A nanobody against the biotin operon repressor

The target is the biotin operon repressor of Desulfoprunum benzoelyticum, possibly a single domain of it. All structures and changes in binding described here are computational predictions, with no measurement to confirm them.

Target sequence: MVEMLGEMLGEMLGETRYAILSRIQQNPEITTVKLAQELGLSTTAVEKQIGLLKEQGYLKRVGPAKGGHWQVVAG

Starting nanobody: QVQLVETGGGLVQAGGSLRLSCAASGSTSSIMIMGWFRQAPGKEREFVATINSRGDSTYYADSVKGRFTISRDNGKNMVYLQMHSLKPEDTAIYYCAAAGLSSSRSGLFDYYWGQGTQVTVSS

Folding the sequences together gives this model.
């Protein structure tokens, strides 16, 4: 029952974006290089997905480019 | 914590229409997605429709596509399911559900369910 909501969210977000958000939630300072390594993707692919997440309102950068972190937001 | 309360269920003739409402209360700013599920007697609960918090992304089960519309109020704690062209096989308890962003680092989402509202479609 509850697992169906997780599947639904995976369908709406897409598996890659769901995985990126999950890792960022666990480690808000994670780098795109580390994300790419953990997900088996190129850094270019990860950067593209992060851009989409920011455009959709699910992700924002807090603080400066260096020393800042990611924040997952509800939209 | 989020609480979900469904209203609008009832008895309706086949071919008729019905509108369900789901009111969310509590920590509603964390909700990323809301949706509807249904469970007919003796069957497993099945997905019906979902909508994101902005209201610009929707998804429907094939069995209801073209007949049901999910929508929400702007800035909102309310989600609606407008049902048209109802069939006896749409008879079920309809549940509102939500996934909200967890404050815990152990998981991305917390999940919430309403108590359900009965929809009965007679032939």
């Amino acid at each position: 029952m509850v697992e169906m909501l997780g599947e639904m969210l995976g369908e709406m977000l897409g598996e890659t974006r769901y995985a990126i958000l999950s890792r960022i939630q666990q480690n808000p300072e994670i780098t795109t290089v580390k994300l790419a390594q953990e997900l088996g993707l190129s850094t270019t692919a990860v950067e593209k997905q992060i851009g989409l997440l920011k455009e959709q309102g699910y992700l924002k950068r807090v603080g400066p480019a260096k020393g800042g972190h990611w924040q997952v937001v509800a939209g | 914590q989020v609480q979900l309360v469904e209203t609008g269920g009832g008895l309706v003739q086949a071919g008729g229409s019905l509108r369900l409402s789901c009111a969310a209360s509590g920590s509603t700013s964390s909700i990323m997605i809301m949706g509807w599920f249904r469970q007919a007697p003796g069957k497993e609960r099945e997905f019906v429709a979902t909508i994101n918090s902005r209201g610009d992304s929707t998804y429907y089960a094939d069995s209801v596509k073209g007949r049901f519309t999910i929508s929400r109020d702007n800035g909102k704690n309310m989600v609606y399911l407008q049902m048209h062209s109802l069939k006896p096989e749409d008879t079920a308890i309809y549940y509102c559900a939500a996934a909200g962003l967890s404050s815990s680092r152990s998981g991305l989402f917390d999940y919430y369910w309403g108590q359900g509202t009965q929809v009965t479609v007679s032939s």

Residues are numbered sequentially along each chain, not by an antibody scheme. The nanobody's I33, F37, F47, F109 and Y111 cover a hydrophobic face of the target's first helix, around L5, M8 and L9. In CDR3, L108 lies against target Y18, L21 and Q25, while L101 meets V72 and V73. CDR2 hydrogen-bonds to target E11 and the backbones of Q56 and A74. Each round makes one or more swaps in the parent, the best design so far, and is compared with it.

Round 1. Nanobody S53, in CDR2, hydrogen-bonds to the backbone of target A74. What does S53Y do?

Result: Computed binding goes down, and the parent stays. The complex cannot be placed reliably, perhaps because a ring needs more room than serine leaves.

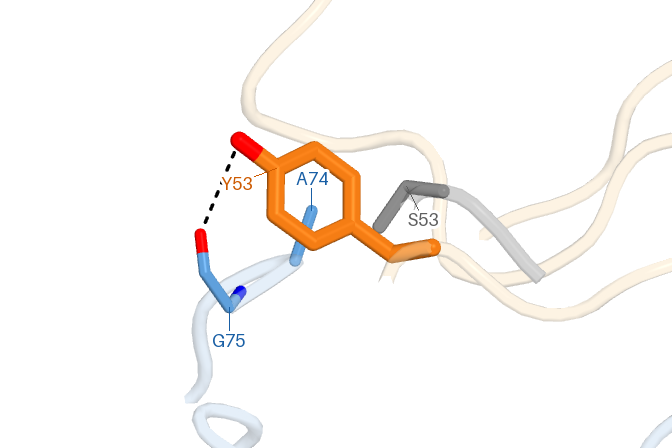
S53Y near target A74 and G75, with the old side chain gray, the new one orange and target residues blue. Dashes in these pictures mark polar contacts in a single prediction; the description keeps to bonds found in a majority of the models.

Round 2. R54 in CDR2 hydrogen-bonds to the backbone of target Q56 and rests against Q56 and G75, while G107 in CDR3 grazes Q25. How does R54K/G107R fare?

Result: The pair ranks better and becomes the parent. K54 only brushes target Q56, R107 only brushes Q25, and nanobody L101 gains contact with A74. These contacts do little to explain the gain, and neither swap can be credited alone.

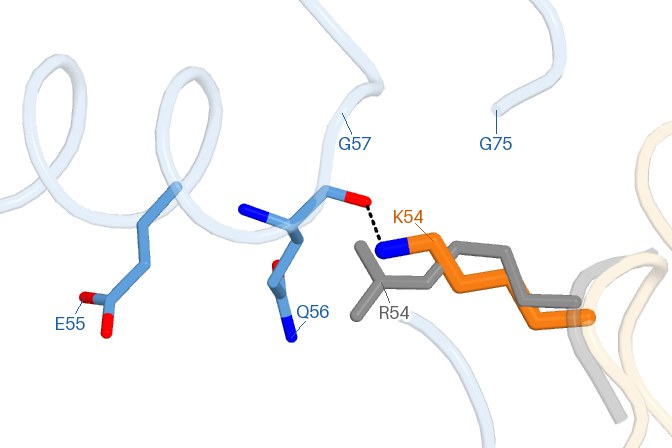
R54K with target E55, Q56, G57 and G75.

Round 3. What if S53W puts an indole in place of the serine bonded to target A74?

Result: The predicted effect is strongly negative, with no dependable binding pose. As with tyrosine, crowding near the end of the target chain is a plausible cause.

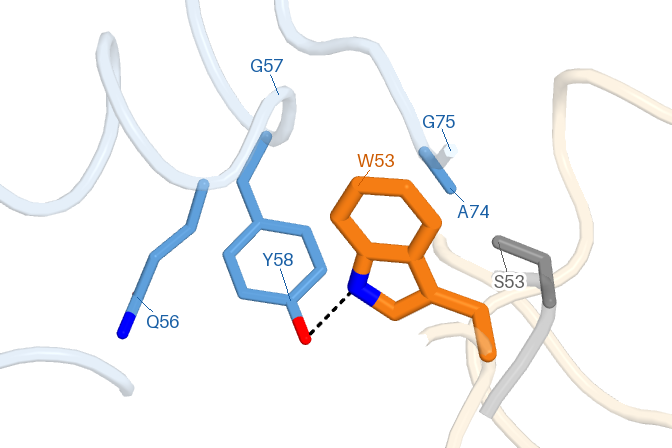
S53W with target Q56, G57, Y58, A74 and G75.

Round 4. How does S53L, an aliphatic replacement for the same hydrogen-bonding serine, compare?

Result: It ranks worse. L53 makes no lasting contact with the target. Nanobody M32, F37 and F47 gain contacts on or beside the first helix while Y111 loses L9, suggesting that a leucine here shifts the fit.

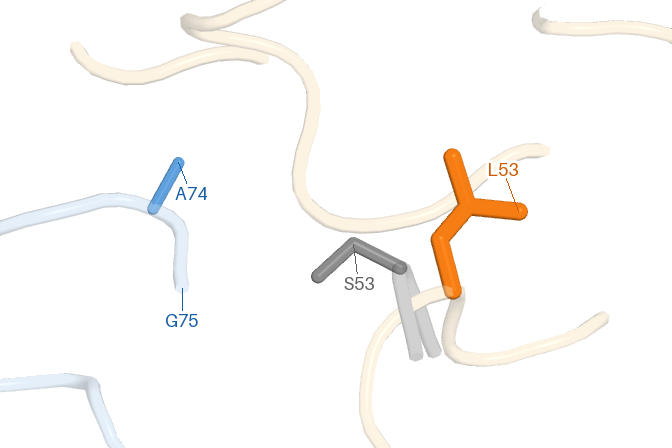
S53L beside target A74 and G75.

Round 5. CDR3's L108 nestles against target Y18, L21 and Q25 in the second helix. What comes of L108M?

Result: Computed binding drops sharply, and the model settles on no trustworthy arrangement. Methionine is also hydrophobic, but its flexible, unbranched chain may fill this site less well.

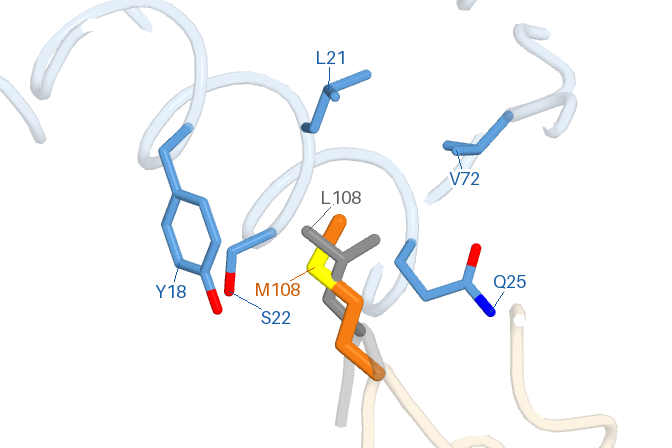
L108M with target Y18, L21, S22, Q25 and V72.

Round 6. I31 in CDR1 lightly touches target A74. Does the isomer swap I31L matter?

Result: It is predicted to be deleterious. L31 touches A74 just as lightly, so the contacts leave the loss unexplained.

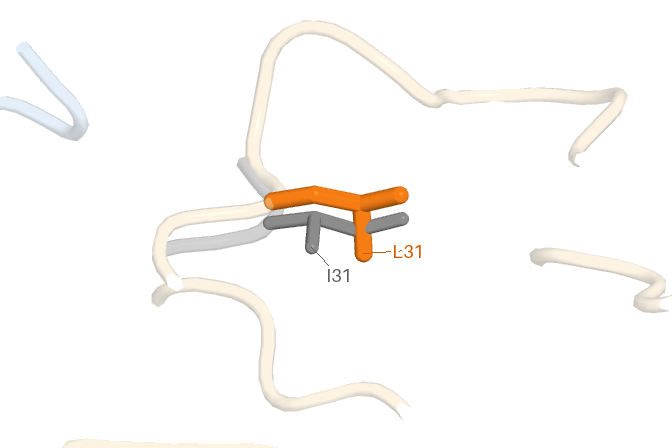
I31L, with no target residue near enough to be drawn.

Round 7. S57 in CDR2 sits against target M12. What happens with S57W?

Result: Computed binding goes up greatly, and this design is the new parent. W57 lies across target E11 and M12. Nanobody M32 also gains L9 and M12, and K54 gains G75. The broad indole probably covers helix surface that serine left exposed.

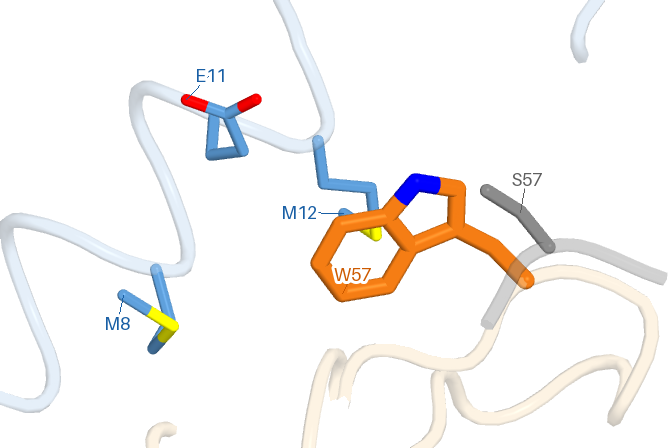
S57W with target M8, E11 and M12.

Round 8. S53 still bonds to the backbone of target A74. How does a short, charged side chain do there, in S53D?

Result: The swap is predicted to destabilize the complex. D53 merely skims target Y58, A74 and G75, and nanobody K54 loses G75. Aspartate is larger than serine and normally cannot donate a side-chain hydrogen bond, and either difference could matter.

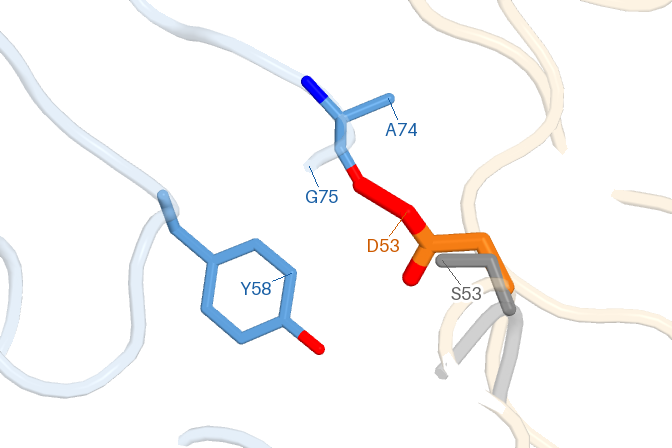
S53D with target Y58, A74 and G75.

Round 9. In CDR3, S104 hydrogen-bonds through its backbone to target Q25, and L108 contacts Y18, L21, S22 and Q25. What is the effect of S104K/L108M?

Result: The design ranks worse. K104 keeps only a faint touch on Q25, and M108 holds L21 and S22 but loses Y18 and Q25. This fits the earlier sign that methionine suits the site poorly, though the lysine's share is unknown.

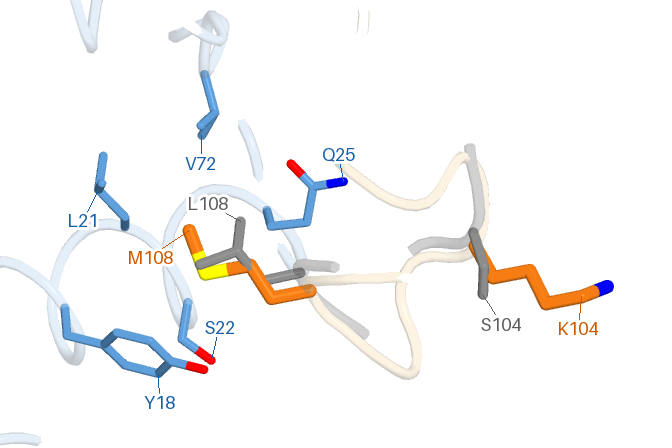
S104K/L108M with target Y18, L21, S22, Q25 and V72.

Round 10. I31 sits at the fringe near target A74, while F109 in CDR3 bridges L9 and Y18. Where does I31Q/F109L lead?

Result: Computed binding falls steeply, and no reliable pose emerges. Leucine may be too small to span the two target helices, but the glutamine could also contribute.

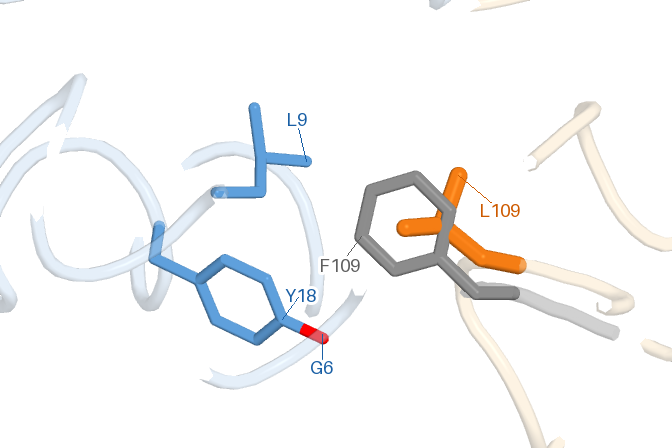
F109L with target G6, L9 and Y18.

Round 11. I33 in CDR1 presses on target L5, M8 and L9. What does I33L change?

Result: The swap is predicted to be about neutral, so the parent is kept. L33 retains M8 and L9 but not L5, and contact with L9 is gained by nanobody A99 and lost by M32. A hydrophobic side chain of equal size seems to serve about as well.

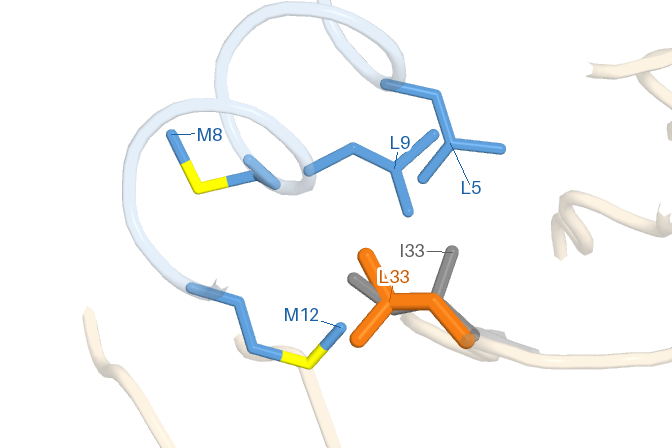
I33L with target L5, M8, L9 and M12.

Round 12. With I33 on that same patch and R107 grazing target Q25, how does I33K/R107N rank?

Result: It ranks far worse, and its placement on the target is uncertain. Burying a lysine's charge among leucine and methionine side chains is the likelier cause, although the swaps are not tested separately.

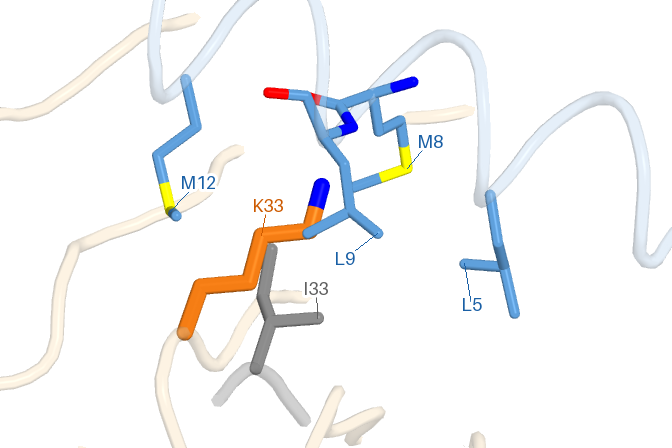
I33K with target L5, M8, L9 and M12.

Round 13. In CDR3, A98 just reaches target L5, and Y111 lies along V2, L5, G6 and L9. What follows from enlarging both with A98M/Y111W?

Result: The pair is predicted to destabilize the complex severely. M98 still hardly meets L5, and W111 loses G6. Nanobody F37 gains M8, but M32 loses L9 and Y59 loses M8. The added bulk, from either swap or both, may unseat the helix.

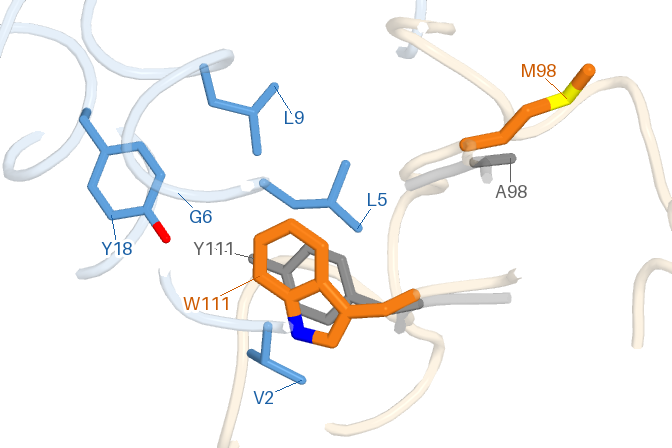
A98M/Y111W with target V2, L5, G6, L9 and Y18.

Round 14. L101 in CDR3 rests on target V72, V73 and A74. What about L101I?

Result: It is predicted to be beneficial and is carried forward as the parent. I101 touches the same residues, nanobody M32 gains target L13, and S53 loses its hydrogen bond to A74. Branching closer to the backbone may seat the loop better, though the contacts do not establish this.

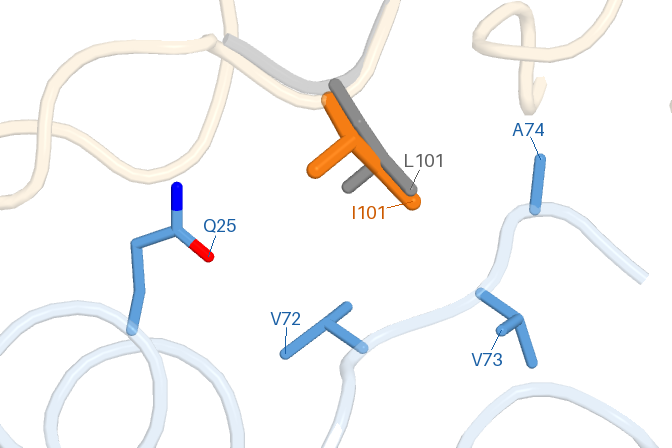
L101I with target Q25, V72, V73 and A74.

Round 15. How does the complex respond when I33P puts proline at the position facing target L5, M8 and L9?

Result: The predicted effect is heavily negative, leaving no credible pose. Proline offers less hydrophobic reach and lacks a backbone NH, so it may disturb both the packing and the nanobody's local fold.

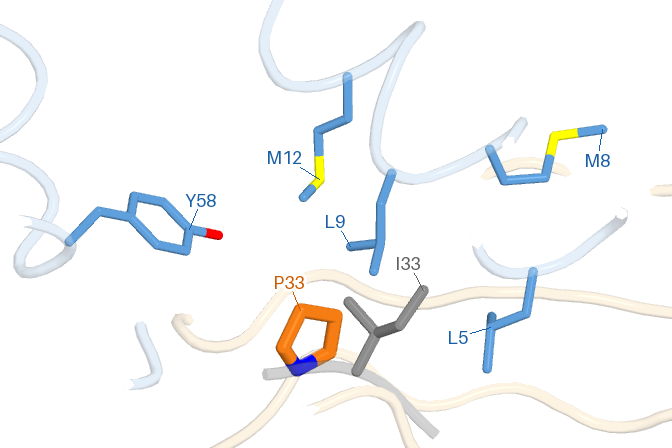
I33P with target L5, M8, L9, M12 and Y58.

Round 16. L108 now contacts target Y18, L21, S22, Q25 and V72, and F109 contacts L9 and Y18. What does L108I/F109L do?

Result: Computed binding goes down, and the parent stands. I108 keeps only L21 and L109 only L9, so both let go of Y18. Nanobody M32 and Y111 also lose contacts, while F37 and F47 gain some and S53 recovers its hydrogen bond. Poorer coverage of the second helix probably outweighs those gains.

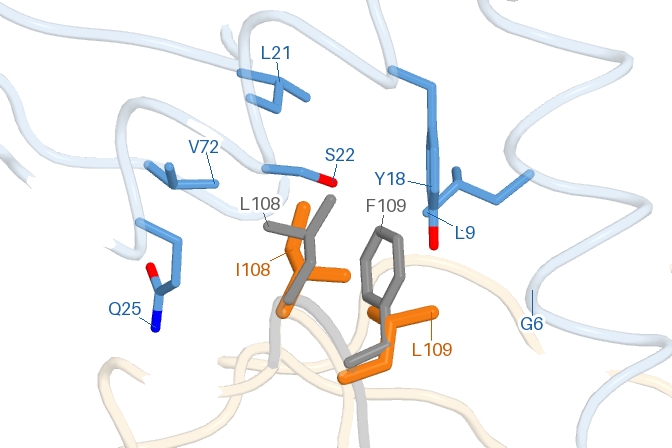
L108I/F109L with target G6, L9, Y18, L21, S22, Q25 and V72.

The best design overall comes from round 14 and carries R54K/S57W/L101I/G107R. It ranks far better than the start, and its interface is predicted with confidence.

Final nanobody: QVQLVETGGGLVQAGGSLRLSCAASGSTSSIMIMGWFRQAPGKEREFVATINSKGDWTYYADSVKGRFTISRDNGKNMVYLQMHSLKPEDTAIYYCAAAGISSSRSRLFDYYWGQGTQVTVSS

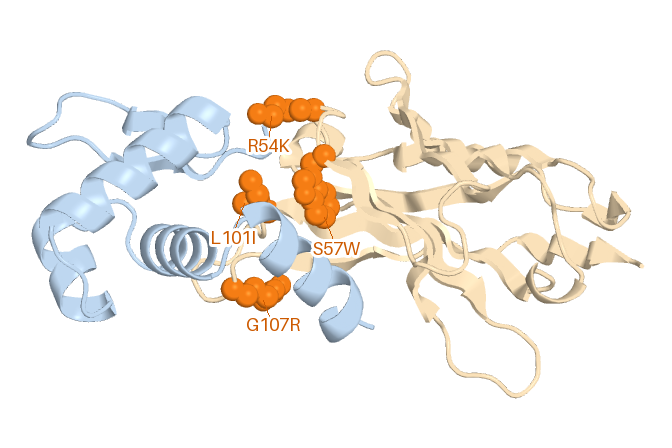
The final complex, with the target pale blue, the nanobody pale orange and side chains that differ from the start as orange spheres.

What does this target want from a binder? The predictions favor hydrophobic cover along its first helix, from nanobody M32, I33, F37, F47 and Y111, extended by tryptophan at 57 over target E11 and M12. Position 33 takes isoleucine or leucine. At the second helix, they favor keeping L108 and F109 against target Y18 and its neighbors, with the backbones of S102 and S104 bonded to Q25. Isoleucine is preferred to leucine at 101, against target V72 to A74, and also at 31. K54 and R107 are supported only as a pair.

Serine beats every larger residue tried at 53, probably because it is small, since the best design does without its hydrogen bond to target A74. The predictions also argue against proline at 33 and methionine at 108 and, on the weaker evidence of paired swaps, against lysine at 33, leucine at 109 and added bulk at 98 and 111.